Minibinder design against primosomal replication protein C

The target is primosomal replication protein C from Idiomarina, possibly a single domain of it.

Target sequence: MREILNVTSIQHIEQLLNTLQGRAEQIDGENRKKHRQLSENWFSSSLFSQSSNLAVDYVAETQNLFRQLQKSDNHHAQRYLAEKLSLQLEALNTAFRANRPPKQQQDHRITAQNQLQQMHQQLVTYRDYERRLTENLDTAAAGNNPTMIQSAQQRLNRCQMAIDSLEKKISRYEEG

Starting binder sequence: SAAEEAENERMLQAILRLARILPGPEVAREAERRYRRTRSPRLLRRLASRYFGLPLSAEDEED

In silico complex, binder last:
């Protein structure tokens, strides 16, 4: 007979998410009344894919992550999703309880491995952005508008410089 | 292996992180101490099932 209590279940996570949704709605309502917006830097972009000025949008992302975890059959995906879900829940709980951005994860529990994983995820995001900017440049070139071509090229160049810088940073971490 | 140990540690930290948010953090701390003593992958899988609702095999439900 196992003595580990029934502390956590799907029901408990659902209850937590419902609580977080209610707090997010309260925060967004208060911000609207005071003509404020949630700061884009409240949450790390490596932790949340969303960038929004509404707290409820971040809770929605975490709810989707939980649904993905429940449907996952793959052990590697389950581990990734569980880790990400726990980090998102912690960040939301901390920020919404204090009604202020969570502190950056500056403690020693953030390892070089976690930083490397974040950089690889950011690289995937930049490559997708690069793809879209290339399409925008091709569109501008087809329209033969020199001002639009120059603007599209400058945006693509900035993205490619960011990719190159990130790849060099990843390379240094992978050395060791 | 070192890679498997790192993965198990990340899962343990995910479980502990969730347990700090939910009621009864002392149960999770006892489970951590037990895992550290035994290093049992089965115990870890049972904890992951309990906290995240992940499926267990019949072998994992038994000692």
């Amino acid at each position: 007979m196992r003595e580990i209590l029934n502390v956590t279940s799907i029901q408990h996570i659902e209850q937590l998410l419902n609580t977080l949704q209610g707090r997010a709605e309260q925060i967004d309502g208060e911000n609207r009344k005071k003509h404020r917006q949630l700061s884009e830097n409240w949450f790390s972009s490596s932790l949340f894919s969303q960038s929004s000025n509404l707290a409820v949008d971040y809770v929605a992302e975490t709810q989707n992550l939980f649904r993905q975890l429940q449907k996952s059959d793959n052990h590697h995906a389950q581990r990734y999703l569980a880790e990400k879900l726990s980090l998102q829940l912690e960040a939301l709980n901390t920020a919404f309880r204090a009604n202020r951005p969570p502190k950056q994860q500056q403690d020693h529990r953030i390892t070089a491995q976690n930083q490397l994983q974040q950089m690889h995820q950011q690289l995937v995001t930049y490559r997708d952005y690069e793809r879209r900017l290339t399409e925008n440049l091709d569109t501008a070139a087809a329209g033969n508008n020199p001002t639009m071509i120059q603007s599209a090229q400058q945006r693509l160049n900035r993205c490619q410089m960011a990719i190159d810088s990130l790849e060099k940073k990843i390379s240094r971490y992978e050395e060791g | 292996s070192a890679a498997e140990e790192a993965e198990n540690e990340r899962m343990l930290q995910a479980i502990l992180r969730l347990a700090r948010i939910l009621p009864g953090p002392e149960v999770a701390r006892e489970a951590e101490r037990r895992y550290r003593r035994t290093r049992s992958p089965r115990l870890l899988r049972r904890l992951a099932s309990r906290y995240f609702g992940l499926p267990l095999s019949a072998e994992d439900e038994e000692d």

All structures and effects on binding described here are computed, and none has been measured.

1. The first candidate makes the substitution Y51E in binder helix 3, where the tyrosine grazes target I13. It is predicted to bind more weakly than the starting design, which remains the current lead. The glutamate makes only faint contact with target S9 and I13. A charged group may be a poor replacement for an aromatic ring beside a hydrophobic residue such as I13.

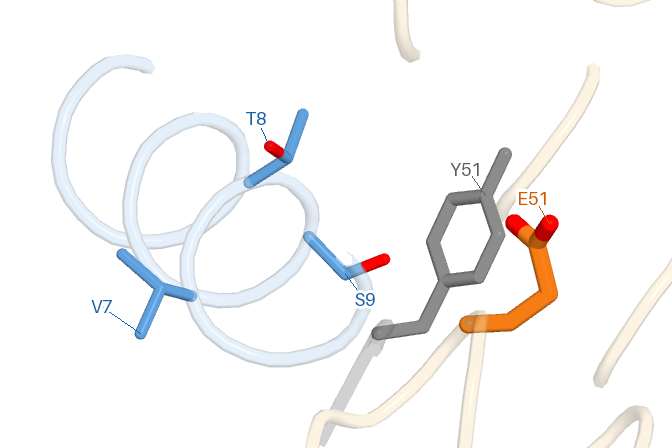
Binder substitution Y51E near target V7, T8 and S9, with the old side chain in gray, the new one in orange and target residues in blue. The close-ups each come from a single predicted structure, whose polar contacts are dashed; a bond that most other predictions lack is treated as absent in the text.

2. A14I enlarges an alanine in binder helix 1 that lightly touches target A82, E83 and S86. The modelled interaction gets weaker, and A14 is kept. The isoleucine packs against A82 and E83, but the pose shifts. Binder L18 picks up target S86, P55 reaches target L69, and the Y51 backbone hydrogen-bonds to target S9, while M11 loses target R79 and A82 and L18 loses target I13. The branched side chain probably needs more room than the site offers.

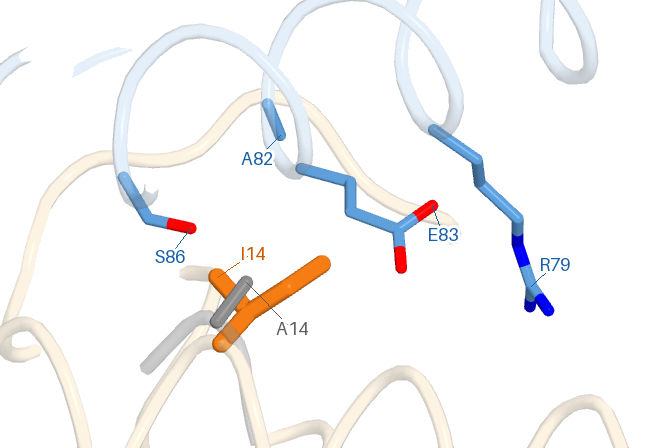
Binder substitution A14I with target R79, A82, E83 and S86.

3. A14Q puts a longer, polar side chain at the same binder position, facing target A82, E83 and S86. The result is a large predicted loss, and the current lead stands. No reliable pose emerges, so there are no new contacts to interpret. Glutamine is flexible and can form hydrogen bonds, but neither property is likely to help if the helices lie too close together to admit it.

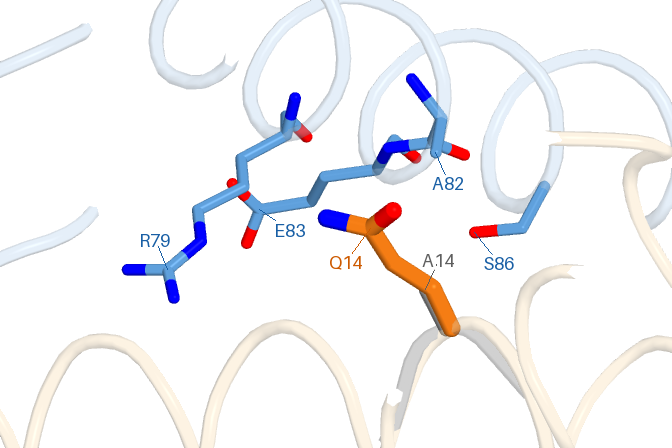
Binder substitution A14Q, laid onto the earlier pose, with target R79, A82, E83 and S86.

4. N8S shortens an asparagine in binder helix 1 that just brushes target R79. Predicted binding is essentially unchanged, so the substitution is not adopted. The serine has no consistent contact with the target, and farther along the helix, binder I21 stops packing on target E90. The asparagine's marginal contact appears to contribute little.

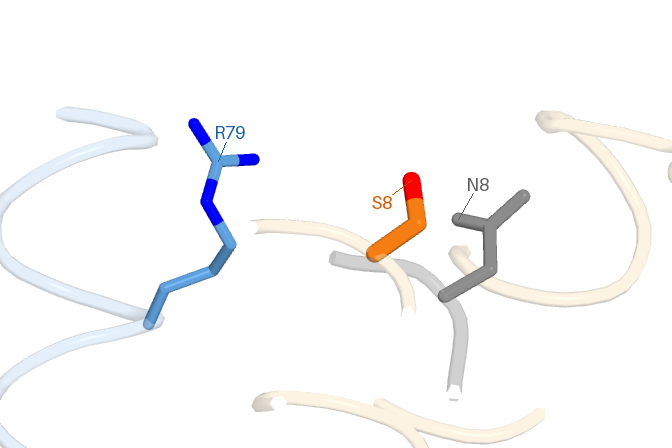
Binder substitution N8S with target R79.

5. The neighboring binder residue, E7, also touches target R79 only lightly, and E7W replaces it with a large aromatic side chain. The modelled interaction holds about steady, and E7 stays. The tryptophan packs against R79. An indole ring can lie favorably along an arginine, but here that may only offset the loss of attraction between opposite charges.

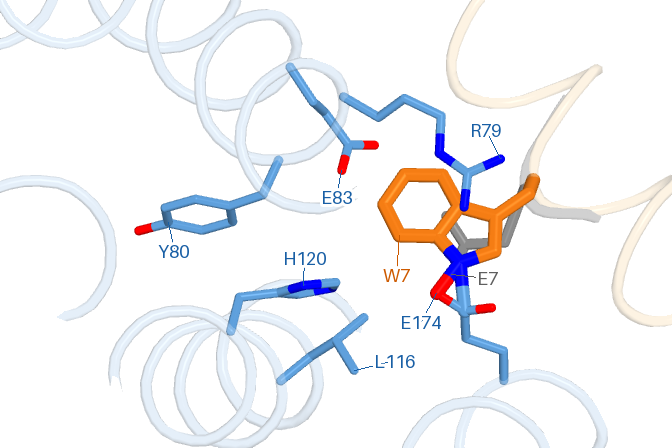
Binder substitution E7W, with the old binder laid onto the new pose, among target residues including R79, Y80 and E83.

6. A14L tries leucine in place of the binder alanine that skims target A82, E83 and S86. This is expected to hurt badly, and the starting design is still the current lead. The candidate cannot be placed on the target with confidence. Isoleucine, glutamine and leucine differ in shape and polarity, yet all fare worse than alanine, which points to size as the shared problem.

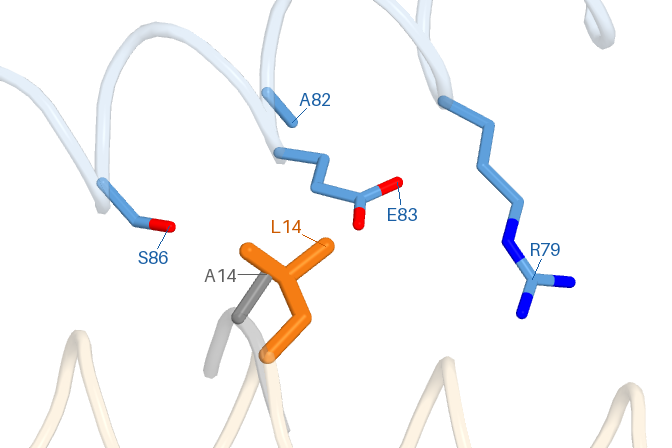
Binder substitution A14L with target R79, A82, E83 and S86.

7. One turn along binder helix 1, L18 rests against target I13. The L18M candidate is predicted to bind more tightly and becomes the current lead. The methionine keeps I13 and also packs on target S86 and L89. The pose shifts, and binder R17 loses its salt bridge to target E90. A longer, unbranched hydrophobic side chain seems better able to span the space between these target helices, enough to outweigh the lost ion pair.

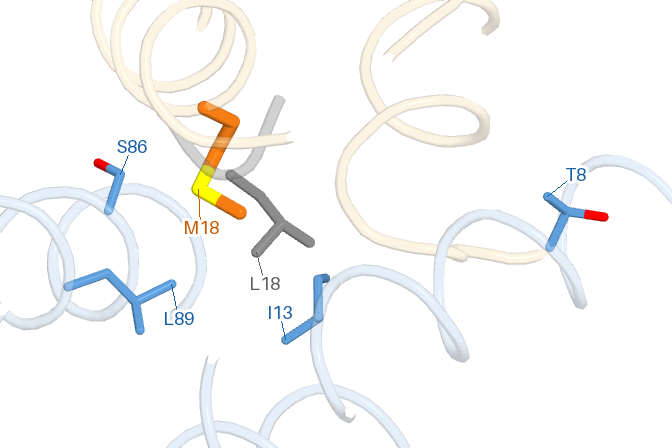
Binder substitution L18M with target T8, I13, S86 and L89.

8. S49R, made on the L18M design, replaces a serine in binder helix 3 that hydrogen-bonds to target N6. There is no clear predicted gain or loss, and the serine is retained. The pose moves, and the arginine finds no lasting partner on the target. The bond to N6 therefore looks dispensable, perhaps because water can readily satisfy such polar groups.

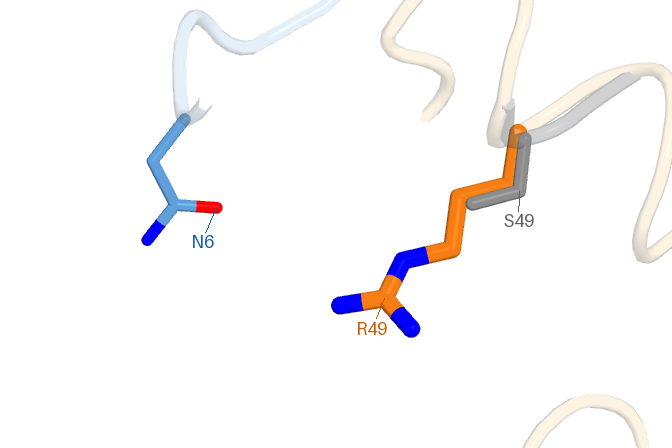
Binder substitution S49R with target N6.

9. At the binder's C-terminus, D63 makes glancing contact with target R2, and D63E lengthens it by one methylene. The substitution is expected to make little difference and is not carried forward. The glutamate does not settle against the target. Both residues sit at or near chain ends, where mobility probably keeps a stable charge pair from forming.

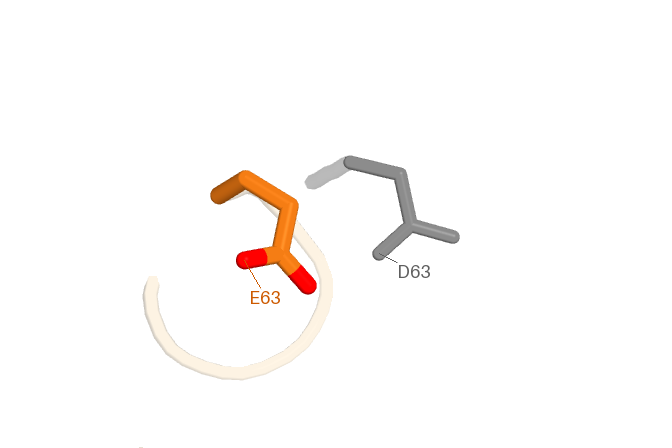
Binder substitution D63E, with the old binder laid onto the new pose and no target residue close enough to be drawn.

10. F52L reduces an aromatic residue in binder helix 3 that packs against target L69, A82, L85 and S86. The modelled interaction gets stronger, so the current lead now carries L18M and F52L. The leucine itself packs only on A82, but the pose changes. In the binder's tail, P55 now lies against target E3 and L5, and L56 forms a backbone-to-backbone hydrogen bond with target I4. Binder M11 gives up target A82, A14 gives up target E83, and S49 loses its bond to target N6. The smaller side chain probably lets the binder reseat so that its tail can pair with the target's N-terminal segment, a benefit that would arise away from the substituted residue.

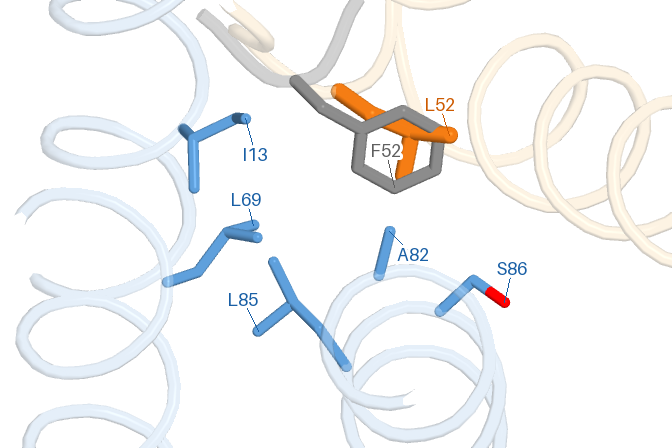
Binder substitution F52L with target I13, L69, A82, L85 and S86.

11. In the current lead, binder E7 packs against target R79 and forms a salt bridge with it. E7D keeps the charge on a shorter side chain. Predicted binding stays about level, and the lead is unchanged. The aspartate only grazes R79. Since tryptophan was also neutral here, this position seems tolerant, and its salt bridge is probably a minor contribution.

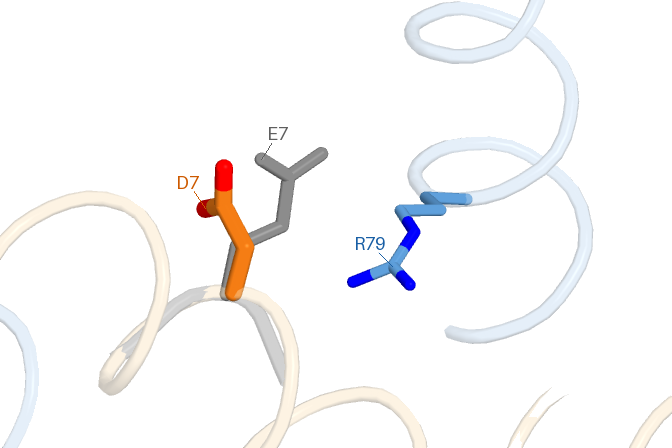
Binder substitution E7D, with the old binder laid onto the new pose, beside target R79.

12. R50E reverses a charge in binder helix 3, at a residue whose backbone hydrogen-bonds to target S9. It brings a predicted loss and is set aside. The backbone bond survives, binder E61 gains packing on target I4, and binder I21 loses target E90. These changes do not clearly explain the result. The added negative charge may sit poorly near the binder's acidic tail or the target's acidic residues.

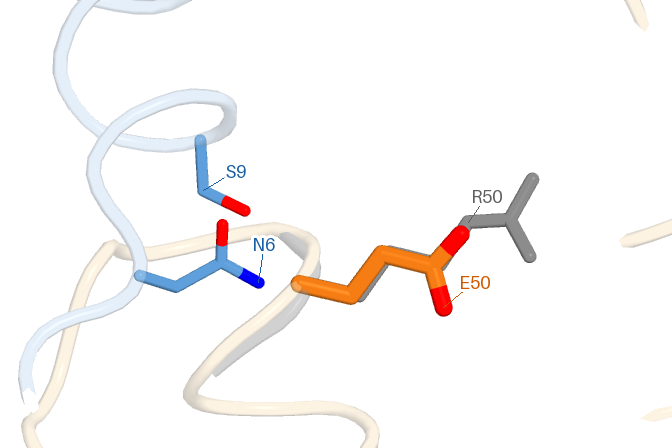
Binder substitution R50E, with the old binder laid onto the new pose, near target N6 and S9.

13. L44F introduces an aromatic ring in binder helix 3, where the leucine has only slight contact with target R79. The candidate is predicted to bind much more weakly, and L44 is kept. The phenylalanine likewise only brushes R79, while binder P23 gains contact with target H12 and binder L54 with target Q78. Nothing in these contacts accounts for so large a drop. One possibility is that the ring disturbs packing between the binder's own helices.

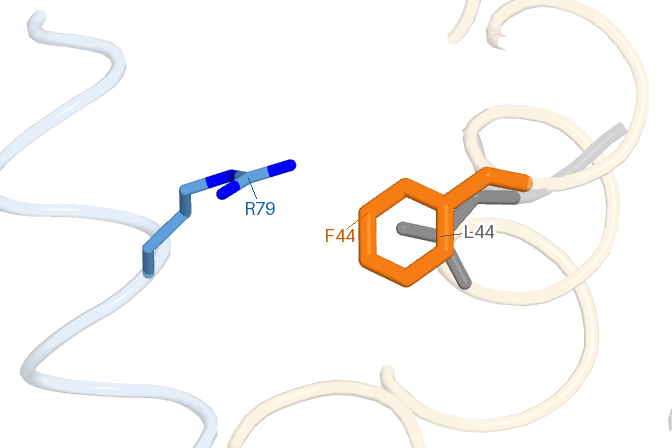
Binder substitution L44F, with the old binder laid onto the new pose, beside target R79.

14. E61A trims a glutamate in the binder's tail that lightly touches target I4. The substitution is expected to help, and it joins L18M and F52L in the current lead. The alanine touches I4 just as lightly, so the contacts offer no direct explanation. Removing a carboxylate near a hydrophobic residue may be favorable, or it may ease repulsion within a very acidic tail.

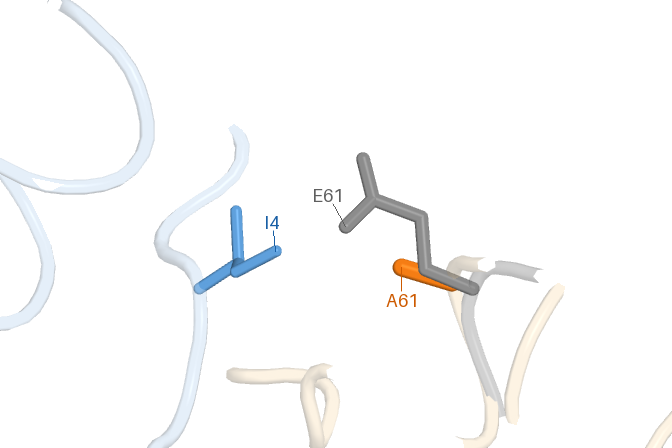
Binder substitution E61A, with the old binder laid onto the new pose, beside target I4.

15. R50E is tried again, now on the lead containing E61A, where the backbone of binder R50 still hydrogen-bonds to target S9. The modelled interaction again gets weaker, and the arginine stays. The glutamate preserves the backbone bond, with no notable changes elsewhere. The same outcome in both backgrounds suggests that the side chain matters, through its charge or its role within the binder, although the contacts do not show how.

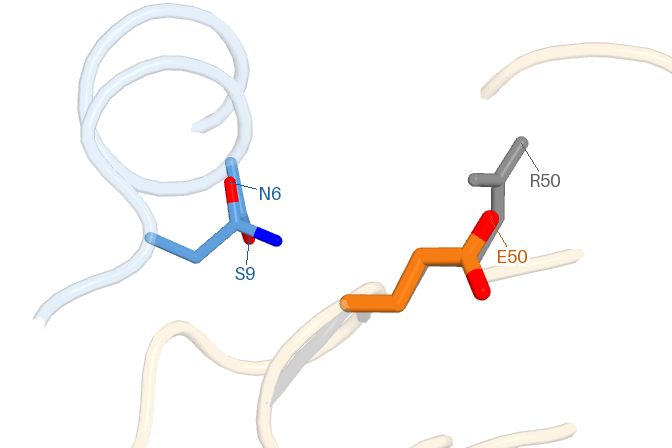
Binder substitution R50E with target N6 and S9.

16. R20N replaces an arginine in binder helix 1 that forms a salt bridge with target E90. The predicted effect is negligible, so the current lead keeps R20. The asparagine loses the bridge and only skims target R100. Like the pairing at binder position 7, this ion pair may be exposed enough to water that it adds little.

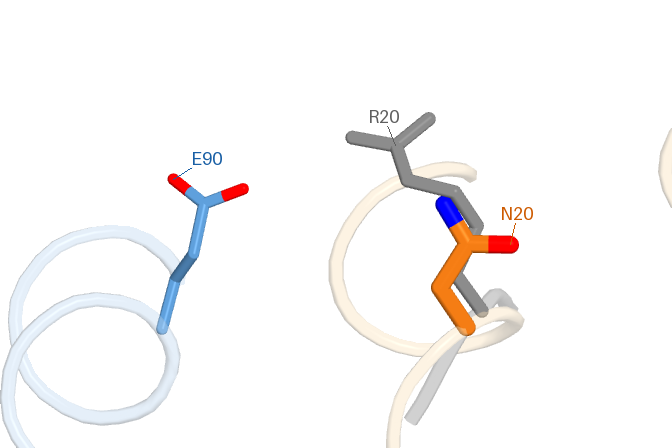
Binder substitution R20N with target E90.

17. Y51P places proline in binder helix 3, where the tyrosine now sits lightly against target S9 and I13. A large predicted loss follows, and the candidate is dropped. The binder no longer has a dependable pose. Proline lacks a backbone amide hydrogen and may distort the helix beside R50, whose backbone engages S9. Glutamate also did worse here, so losing the aromatic ring could contribute in both cases.

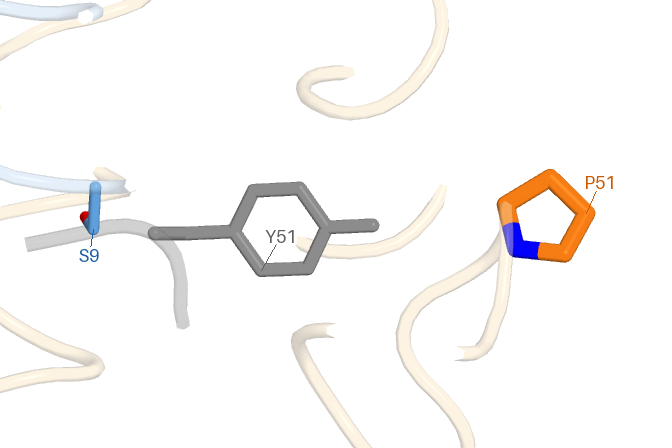
Binder substitution Y51P, laid onto the earlier pose, beside target S9.

18. In binder helix 1, R17 hydrogen-bonds to target S86 and packs along S86, L87 and E90. R17H is expected to hurt substantially, and the lead does not change. The histidine packs on the same residues, but its hydrogen bond goes to E90 instead of S86. Similar packing thus conceals different chemistry. Histidine is shorter and usually uncharged, so it probably cannot match arginine's reach to S86 or its attraction to this acidic part of the target.

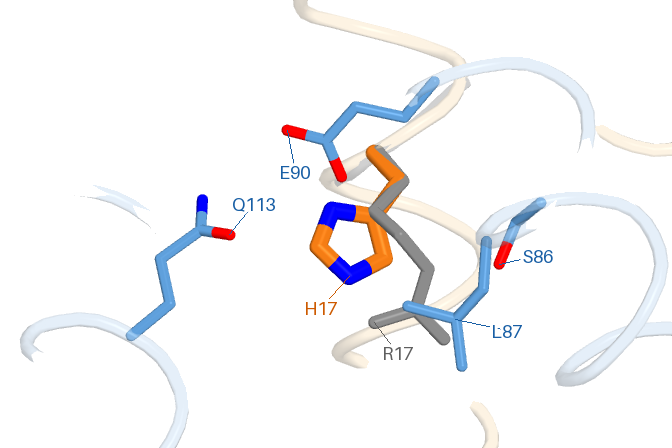
Binder substitution R17H, with the old binder laid onto the new pose, among target S86, L87, E90 and Q113.

19. L22E puts a charge in the loop after binder helix 1, where the leucine packs against target H12, I13 and L16. This candidate is predicted to bind more tightly and takes over as the current lead. The glutamate has no stable target contact, and binder M18 loses target I13. However, binder R17 regains its salt bridge with target E90, and binder I21 packs on target N93. Releasing the loop may let helix 1 settle more favorably against those residues, though the link is indirect.

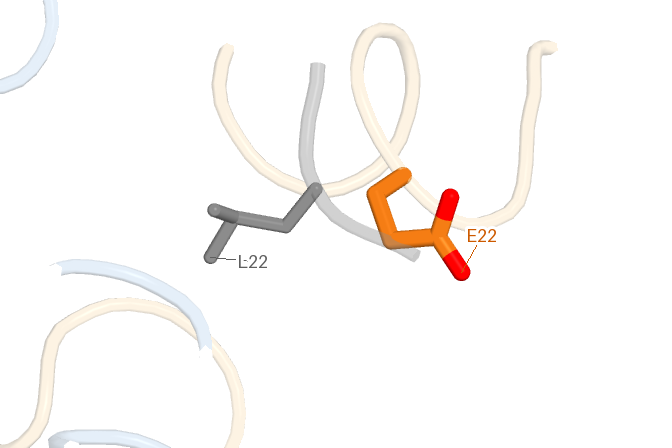
Binder substitution L22E, with the old binder laid onto the new pose and no target residue close enough to be drawn.

The best design overall carries L18M, L22E, F52L and E61A. It is predicted to bind much more tightly than the starting design, and its interface is modelled with confidence.

Final binder sequence: SAAEEAENERMLQAILRMARIEPGPEVAREAERRYRRTRSPRLLRRLASRYLGLPLSAEDAED

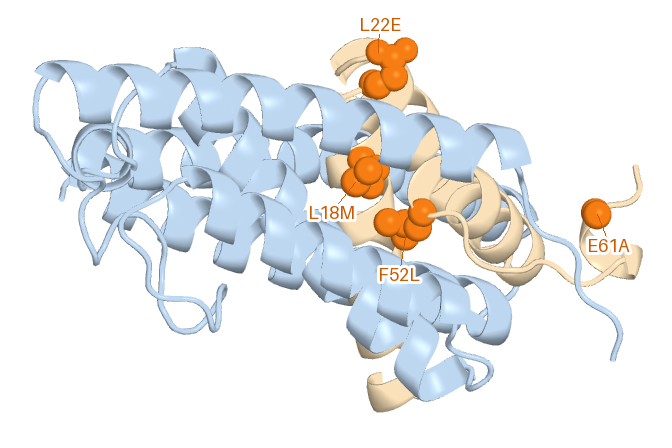
The final complex, with the target in pale blue, the binder in pale orange and the side chains that differ from the start as orange spheres.

For this target, the predictions favor a binder helix lying along the target's surface from R79 to N93. Binder position 17 prefers arginine to histidine, engaging target S86, L87 and E90. Position 14 does best as a small alanine, and position 18 as a flexible, hydrophobic methionine against target S86 and L89. Binder I21 packs on target L16, L89 and N93, M11 on target R79, and R10 pairs with target E83, though these positions were not varied. The salt bridges from binder E7 and R20 appear replaceable.

The other part of the interface comes from helix 3 and the tail. The models favor leucine over phenylalanine at binder position 52, against target A82, with L54 packing on target L69 and A82 and P55 on target E3, L5 and Q78. The backbones of binder S49, R50 and G53 hydrogen-bond to target S9, and that of L56 pairs with target I4. Alanine at binder position 61 and glutamate at 22 are also preferred, although neither makes a firm contact.

The predictions argue against larger side chains at binder position 14, histidine at 17, phenylalanine at 44, glutamate at 50, and glutamate or proline at 51. They favor side chains that let the whole binder seat well, even when those side chains touch less of the target themselves.